# Designing a nanobody against a DUF952 domain-containing protein

The target, a DUF952 domain-containing protein from an Armatimonadota bacterium: MESLYHITTGRDWEAAVASDTPYTLSTLGKTLDEVGFIHCSFAGQVARIANHFYRDQTGLVLLTIDPARLQSPVKVESVAGTDEQFPHLYGPLHPEAVVSCQEFAPGPDGVFTFGVRSES

The starting binder, a nanobody (VHH) of 118 residues: QVQLQESGGGLVQAGGSLRLSCAASGTTISTYVLGWYRQAPGKEREFVATIAANGNTKYADSVKGRFTISRDNAKNTVYLQMNSLKPEDTAVYYCAVEPTGPGSKKYWGQGTQVTVSS

Computed backbone of the complex, before any changes:
């Protein structure tokens, strides 16, 4: 399985790292406990999701996750209201599975970009 | 285009039991967070219970120990077992699908009336 990505705030990720506890948030104000999974994205989904749902947010980071280091299963599935499939992590995210944490902000034009190879 | 239809409401004496059902159509519910809410006359709609995609449940304090939410993914149905009913449980009960991530939307059922007589 290719790398997974998760958009969160630096504050929330740093809190998990500083306390040496698993990360248990999901996305857009939801928690693992509330929804049952942590929402993630594949590389090709990152920029679109950021531009559609995260425009006007600051202090974001993009986590790159190695699925081989995860302690909980990943299911590729859709949710109510959309047919698009996303990787969902059904358990806490442990810091050792996160191979990169990068500041994630829109460019000068207000548009998020994410550098991945083109898939056509 | 998720459609939710509640059933199982009615009139019941205090101390009695009812089981509400909520059938979903237009999709499968296995990845959904499903919930029950209620609205008494003149009051705002309030949370009753949820069941997450992984089976975790949460309850309002006022119903803990008396109400049980469950789901049957094969039947595309969520249930609310209501025991030890009290007159203050009288309300219209609504089934809901909770938003869970990008593109996810809140969906409501049409409601079913539960009336608990003293």
């Amino acid at each position: 399985m290719e790398s997974l990505y998760h958009i969160t705030t630096g504050r929330d990720w740093e809190a998990a790292v500083a306390s040496d506890t698993p990360y248990t948030l999901s996305t857009l104000g939801k928690t693992l406990d509330e929804v049952g999974f942590i929402h993630c994205s594949f590389a090709g989904q990152v920029a679109r999701i950021a531009n559609h749902f995260y425009r006007d947010q600051t202090g974001l980071v993009l986590l790159t996750i190695d699925p081989a280091r995860l302690q909980s299963p990943v299911k590729v599935e859709s949710v109510a209201g959309t047919d698009e499939q996303f990787p969902h992590l059904y358990g806490p995210l442990h810091p050792e599975a996160v191979v990169s944490c990068q500041e994630f902000a829109p460019g000068p034009d207000g548009v998020f970009t994410f550098g991945v190879r083109s898939e056509s | 285009q998720v459609q939710l239809q509640e059933s199982g409401g009615g009139l019941v004496q205090a101390g009695g039991s009812l089981r509400l059902s909520c059938a979903a159509s237009g999709t499968t519910i296995s990845t959904y967070v499903l919930g029950w809410y209620r609205q008494a006359p003149g009051k705002e709609r309030e949370f009753v219970a949820t069941i997450a995609a992984n089976g975790n449940t949460k309850y309002a304090d006022s119903v803990k120990g008396r109400f049980t939410i469950s789901r049957d993914n094969a039947k595309n149905t969520v249930y609310l077992q209501m025991n030890s009913l009290k007159p203050e449980d009288t309300a219209v009960y609504y089934c809901a699908v909770e938003p869970t991530g990008p593109g996810s939307k809140k969906y409501w059922g049409q409601g079913t009336q539960v009336t608990v007589s003293s």

The site on the target combines helix residues (D33, E34, V35, I49, F53), strand residues (E77, S78, F86, H88) and loop residues (T27, L28, K30, G36, F37, H39, Y54, V79, A80, Y90). Numbering is sequential along each chain and follows no antibody scheme. All structures and binding outcomes here are a computer model's predictions, not measurements.

The starting nanobody uses all three of its binding loops. CDR1 meets target V35, E77, S78 and A80. CDR2 lies against target D33, V35, G36 and F37. CDR3 reaches target L28, H39, I49 and F53 through its P102, and also contacts target V35, A80 and G81. Each design makes replacements in the template, meaning the best binder so far, which at first is this nanobody.

Design 1. Replacing N with Y at position 54 and N with S at position 56 is computed to be unfavorable. In the template's CDR2, N54 rests against target G36, while N56 only grazes target D33. An aromatic ring may be hard to fit so close to the target backbone, but the variant has no reliable pose to confirm this. The template stays.

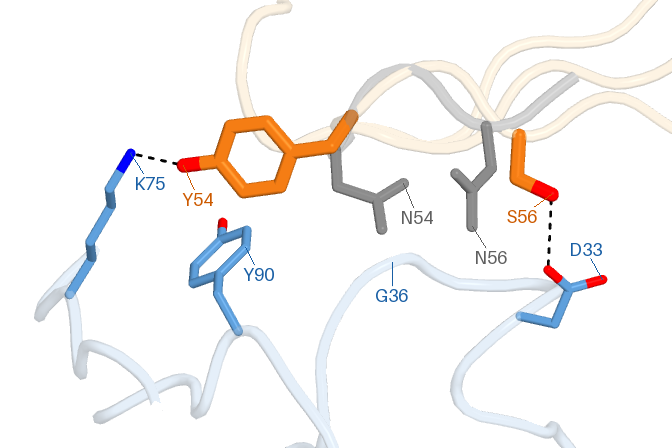
N to Y at position 54 and N to S at position 56, with old side chains gray, new ones orange and target D33, G36, K75 and Y90 blue. Throughout, dashed lines are the polar contacts of just the one model drawn; the description keeps to bonds found in a majority of the models.

Design 2. With T to R at position 100 and G to Y at position 103, predicted binding is greatly reduced. In CDR3, T100 sits against target V35, and G103 skims target F53 and A80 to T82. Both replacements add considerable bulk and could crowd the loop off this surface, although the new contacts are uncertain. Neither is kept.

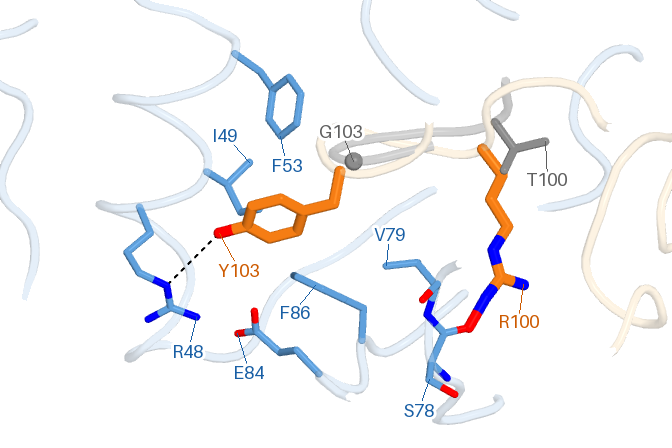
T to R at position 100 and G to Y at position 103, with target residues including I49, F53, V79 and F86.

Design 3. A to I at position 53, paired with N to D at position 56, comes out behind in the prediction and is dropped. Binder A53 touches target F37 and forms a backbone-to-backbone hydrogen bond with target V35. The variant cannot be placed with confidence, but a branched isoleucine might strain that close approach, and the new aspartate might repel target D33.

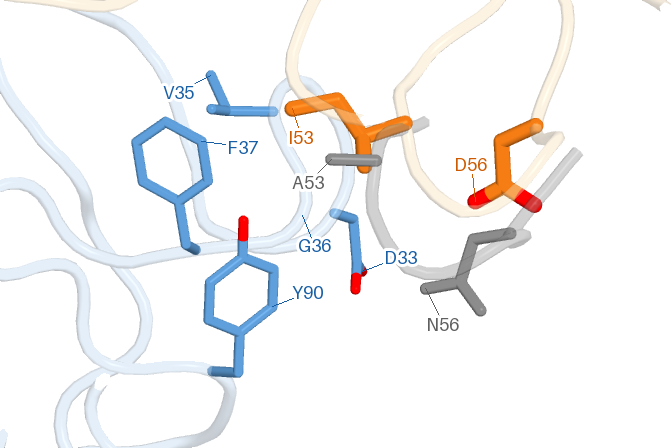
A to I at position 53 and N to D at position 56, near target D33, V35, G36 and F37.

Design 4. V to T at position 33 together with G to R at position 103 underperforms badly in silico, leaving the template unchanged. Binder V33 makes a nonpolar contact with target V35. Threonine keeps the shape but puts a hydroxyl into that contact, while arginine adds a long, charged chain where glycine only brushed the target. With no dependable pose, either could be responsible.

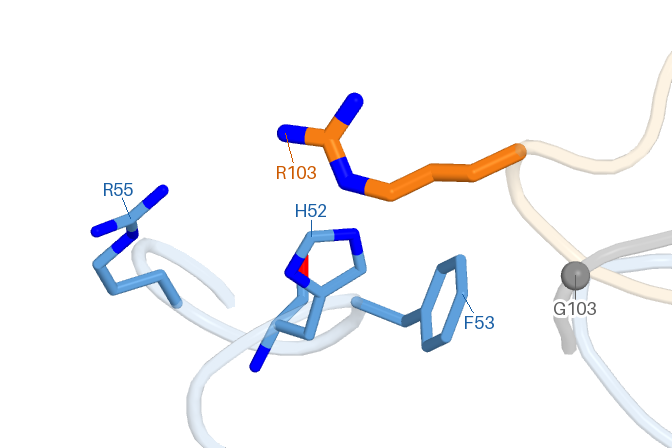
G to R at position 103, overlaid on the template's pose beside target H52, F53 and R55.

Design 5. T to S at position 100 is computed to be favorable. The residue contacts target V35 both before and after, so the contacts do not explain the gain. Serine keeps the hydroxyl and loses a methyl group, and removing that branch next to the backbone may let CDR3 settle more easily. This design becomes the template.

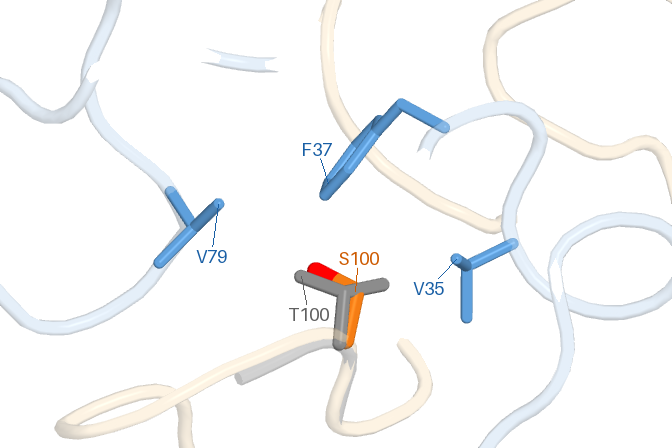
T to S at position 100, with target V35, F37 and V79.

Design 6. Changing A to S at position 52 and Y to L at position 107 is expected to hurt a great deal. Binder A52 lies on target V35, a nonpolar partner that may suit a hydroxyl poorly. Binder Y107 covers target A80 and G81, where a flat ring may fit better than leucine. The variant's placement is unresolved, and both replacements are discarded.

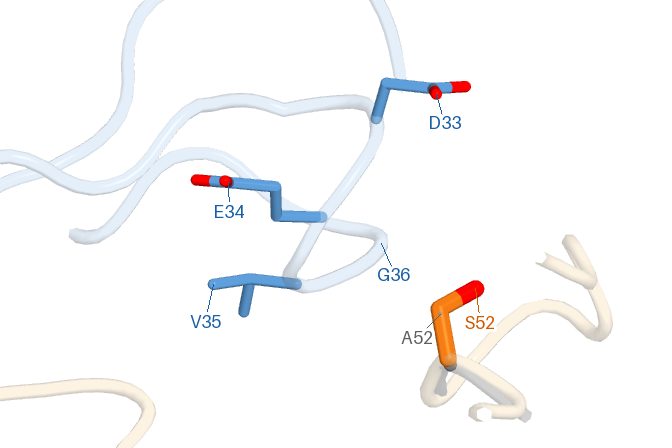
A to S at position 52, beside target D33, E34, V35 and G36.

Design 7. After Y to F at position 32 and S to Q at position 104, predicted binding is reduced, so the template stands. Binder Y32 and S104 contact target A80 and V79, respectively. One replacement removes a hydroxyl, and the other lengthens a polar side chain beside a nonpolar one. The model offers no firm pose to distinguish their effects.

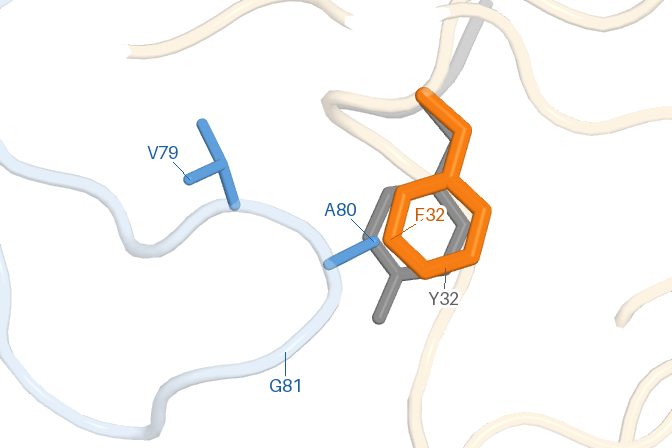
Y to F at position 32, with target V79, A80 and G81.

Design 8. The combination of V to R at position 33 and S to I at position 104 comes out far behind in the prediction and is set aside. The old residues lean on target V35 and V79, respectively. Their replacements cannot be reliably located, but a charge against the first valine or extra bulk against the second could be costly.

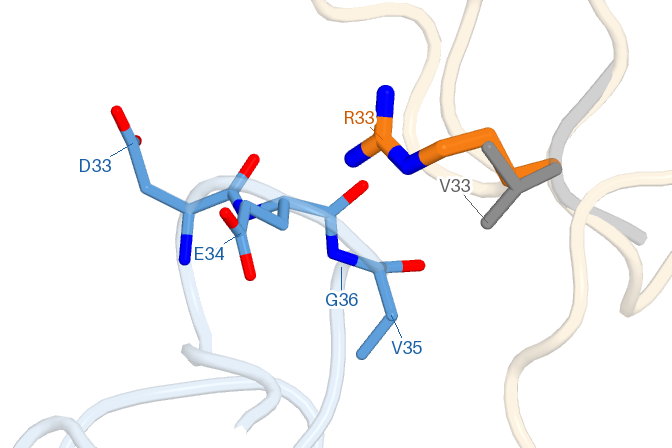
V to R at position 33, overlaid on the template's pose near target D33, E34, V35 and G36.

Design 9. G to T at position 101 with Y to I at position 107 is computed to be strongly unfavorable and is not retained. Binder G101 makes only glancing contact with target T27, and the new geometry is uncertain. As in design 6, the ring lying on target A80 and G81 is removed. That shared loss suggests a role for binder Y107, though neither design tests it alone.

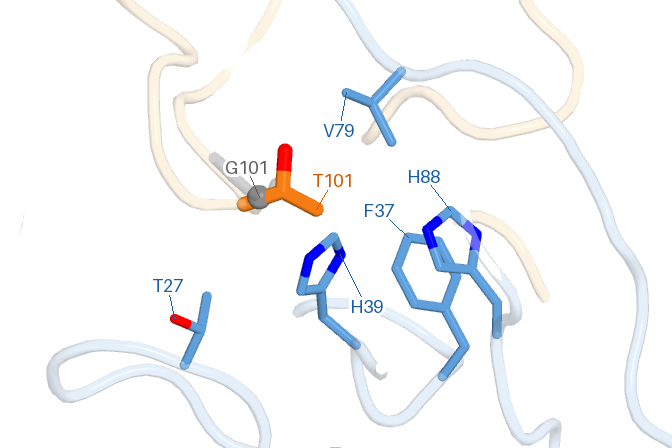
G to T at position 101, among target T27, F37, H39, V79 and H88.

Design 10. For N to S at position 54 and S to N at position 104, predicted binding is sharply reduced. The template's residues touch target G36 and V79, respectively, and the variant has no trustworthy pose. These contacts do not explain so large an effect from modest polar exchanges. The template is retained.

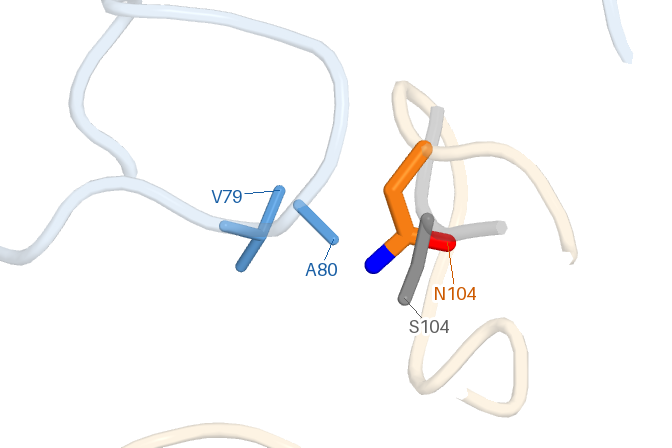
S to N at position 104, next to target V79 and A80.

Design 11. A to N at position 52 plus N to L at position 54 underperforms by a wide margin in silico, and neither carries forward. Binder A52 and N54 contact target V35 and G36, flanking the backbone hydrogen bond made by binder A53. Altered size and polarity on both sides could disturb that pairing, although the new arrangement is unknown.

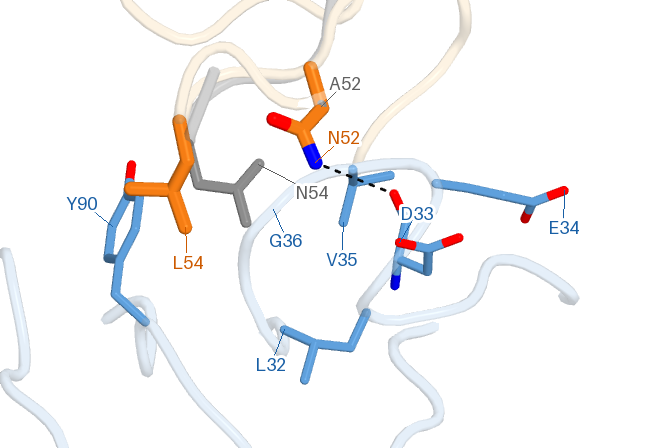
A to N at position 52 and N to L at position 54, with target L32 to G36 and Y90.

Design 12. Introducing T to I at position 31 and G to H at position 103 is expected to hurt severely, so the template holds. Binder T31 touches target E77 and hydrogen-bonds to the backbone of target S78, which an isoleucine side chain cannot do. Histidine again puts bulk at binder position 103. Without a settled pose, the cause remains open.

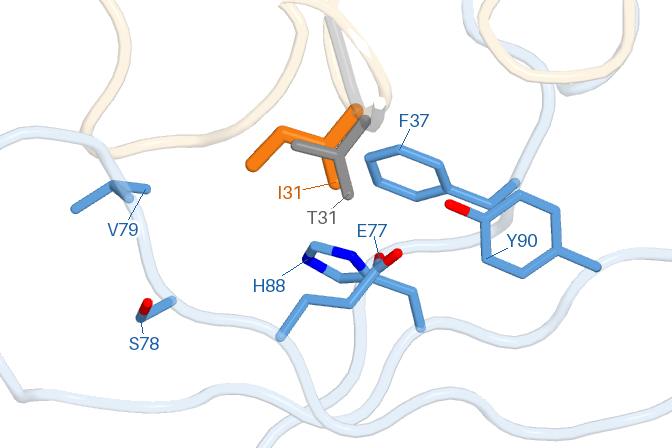
T to I at position 31, with target residues including F37, E77, S78 and V79.

Design 13. With V to I at position 33 and G to W at position 101, predicted binding is improved. Binder I33 keeps the contact with target V35 and adds target K30 and E34. Where glycine hardly reached target T27, W101 lies against target H39, I49, F53, V79 and F86, a largely nonpolar patch that plausibly suits its broad indole ring. The pose also shifts. Binder E98 gains a salt bridge to target K30, binder S100 a backbone hydrogen bond to target T27, and binder T31 a contact with target F37. In exchange, T31 loses its hydrogen bond to target S78, and binder P102 leaves target H39 and I49. The replacements are not tested separately here, and both enter the template.

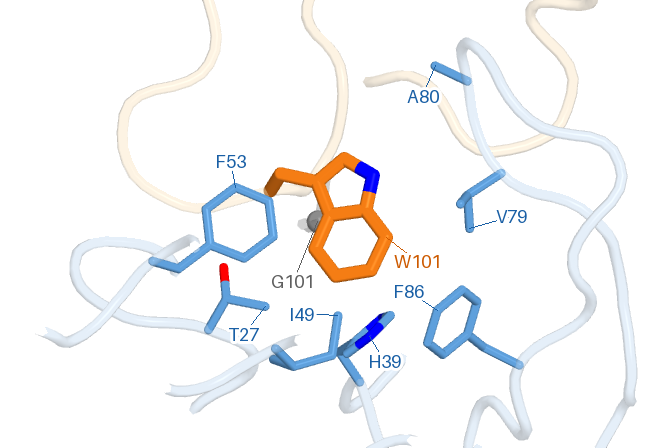
G to W at position 101, with target residues including H39, I49, F53, V79 and F86.

Design 14. I to L at position 33 and K to L at position 58 together come out far behind in the prediction. In this template, binder K58 forms a salt bridge with target D33, which leucine cannot supply. Moving the branch of binder I33 may also spoil its fit against target K30, E34 and V35. The new pose is uncertain, and the template keeps I33 and K58.

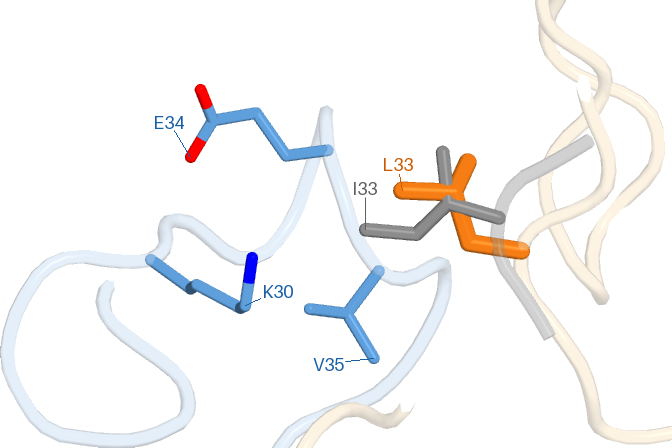
I to L at position 33, beside target K30, E34 and V35.

Design 15. S to R at position 30 with P to N at position 99 outperforms the template in silico. Binder S30 has no consistent partner, whereas the longer, positive R30 forms a salt bridge with target E77. Binder position 99 touches target A80 either way, though losing proline frees the backbone. Charge pairing, loop relaxation or both could account for the gain, and both replacements carry forward.

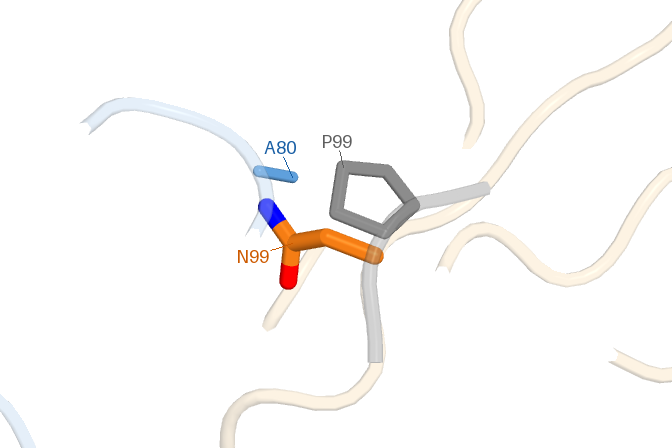
P to N at position 99, with target A80.

Design 16. Changing Y to L at position 32 and S to N at position 100 is expected to help, and this design becomes the template. Binder L32 contacts target A80 as tyrosine did, so that contact needs no aromatic ring. Binder N100 retains the backbone hydrogen bond to target T27 and the packing against target V35 and F37. These unchanged partners leave the improvement unexplained.

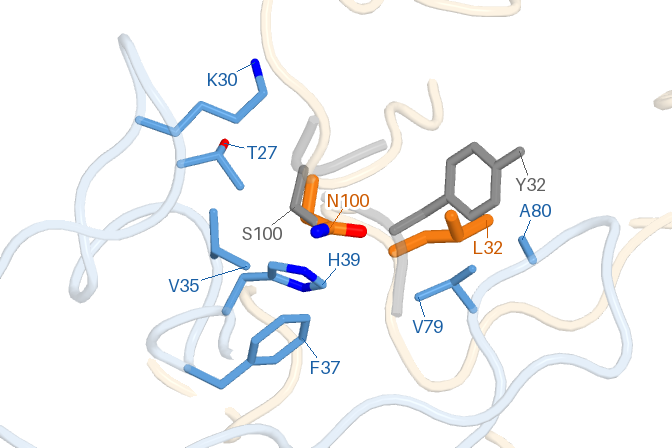
Y to L at position 32 and S to N at position 100, with target residues including T27, V35, F37 and A80.

Design 17. W to Y at position 101 is computed to be highly unfavorable. Tyrosine still touches target F53 and V79 but loses target H39, I49 and F86. This single replacement isolates the position, and it suggests that an aromatic residue needs the size and shape of the indole to span the patch. The template keeps W101.

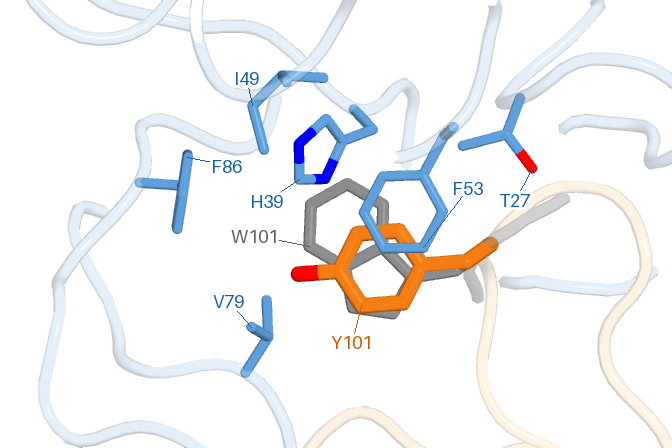
W to Y at position 101, among target T27, H39, I49, F53, V79 and F86.

The best binder overall is design 16, which comes out far ahead of the starting nanobody in the prediction and has a confidently modelled interface. It differs from the start by carrying R30, L32, I33, N99, N100 and W101.

Its sequence: QVQLQESGGGLVQAGGSLRLSCAASGTTIRTLILGWYRQAPGKEREFVATIAANGNTKYADSVKGRFTISRDNAKNTVYLQMNSLKPEDTAVYYCAVENNWPGSKKYWGQGTQVTVSS

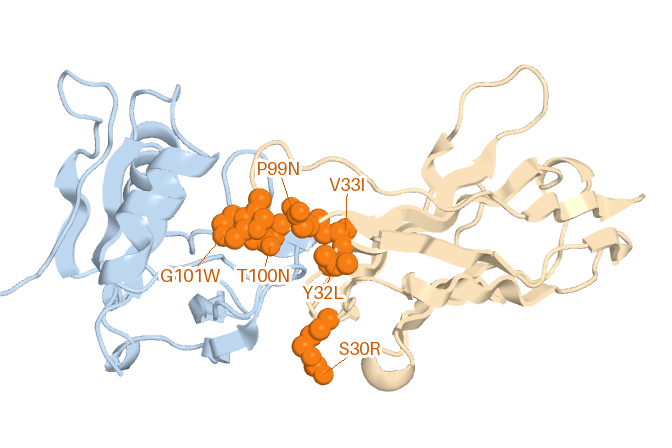
The whole final complex, with the target pale blue, the binder pale orange and side chains that differ from the start as orange spheres.

Against this target, the predictions most clearly favor tryptophan at binder position 101, spanning target H39, I49, F53, V79 and F86. Beside it, binder P102 covers target T27, L28, F53 and Y54. Binder position 100 does best with a compact polar residue, S or N, while its backbone bonds to target T27. Target K30 pairs with the binder's acidic E98 and takes part in a hydrogen bond with the binder's small S104.

In CDR1, the favored design places T31 against target F37 and E77, aliphatic L32 against target A80, and I33 against target E34 and V35. Binder R30 can pair with target E77, although that bridge is not among the final modelled contacts. In CDR2, the predictions favor keeping small A52 and A53 around the backbone bond to target V35, along with N54 against target G36 and Y90 and positive K58 beside target D33.

The predictions argue directly against shrinking binder W101 to tyrosine. They also disfavor bulky residues at binder position 103, larger ones at 104, polar or charged ones at 33, aliphatic ones at 107, and the replacements tried at 52 to 54 and 58. Those cautions are less certain, because each rests on replacements made in pairs.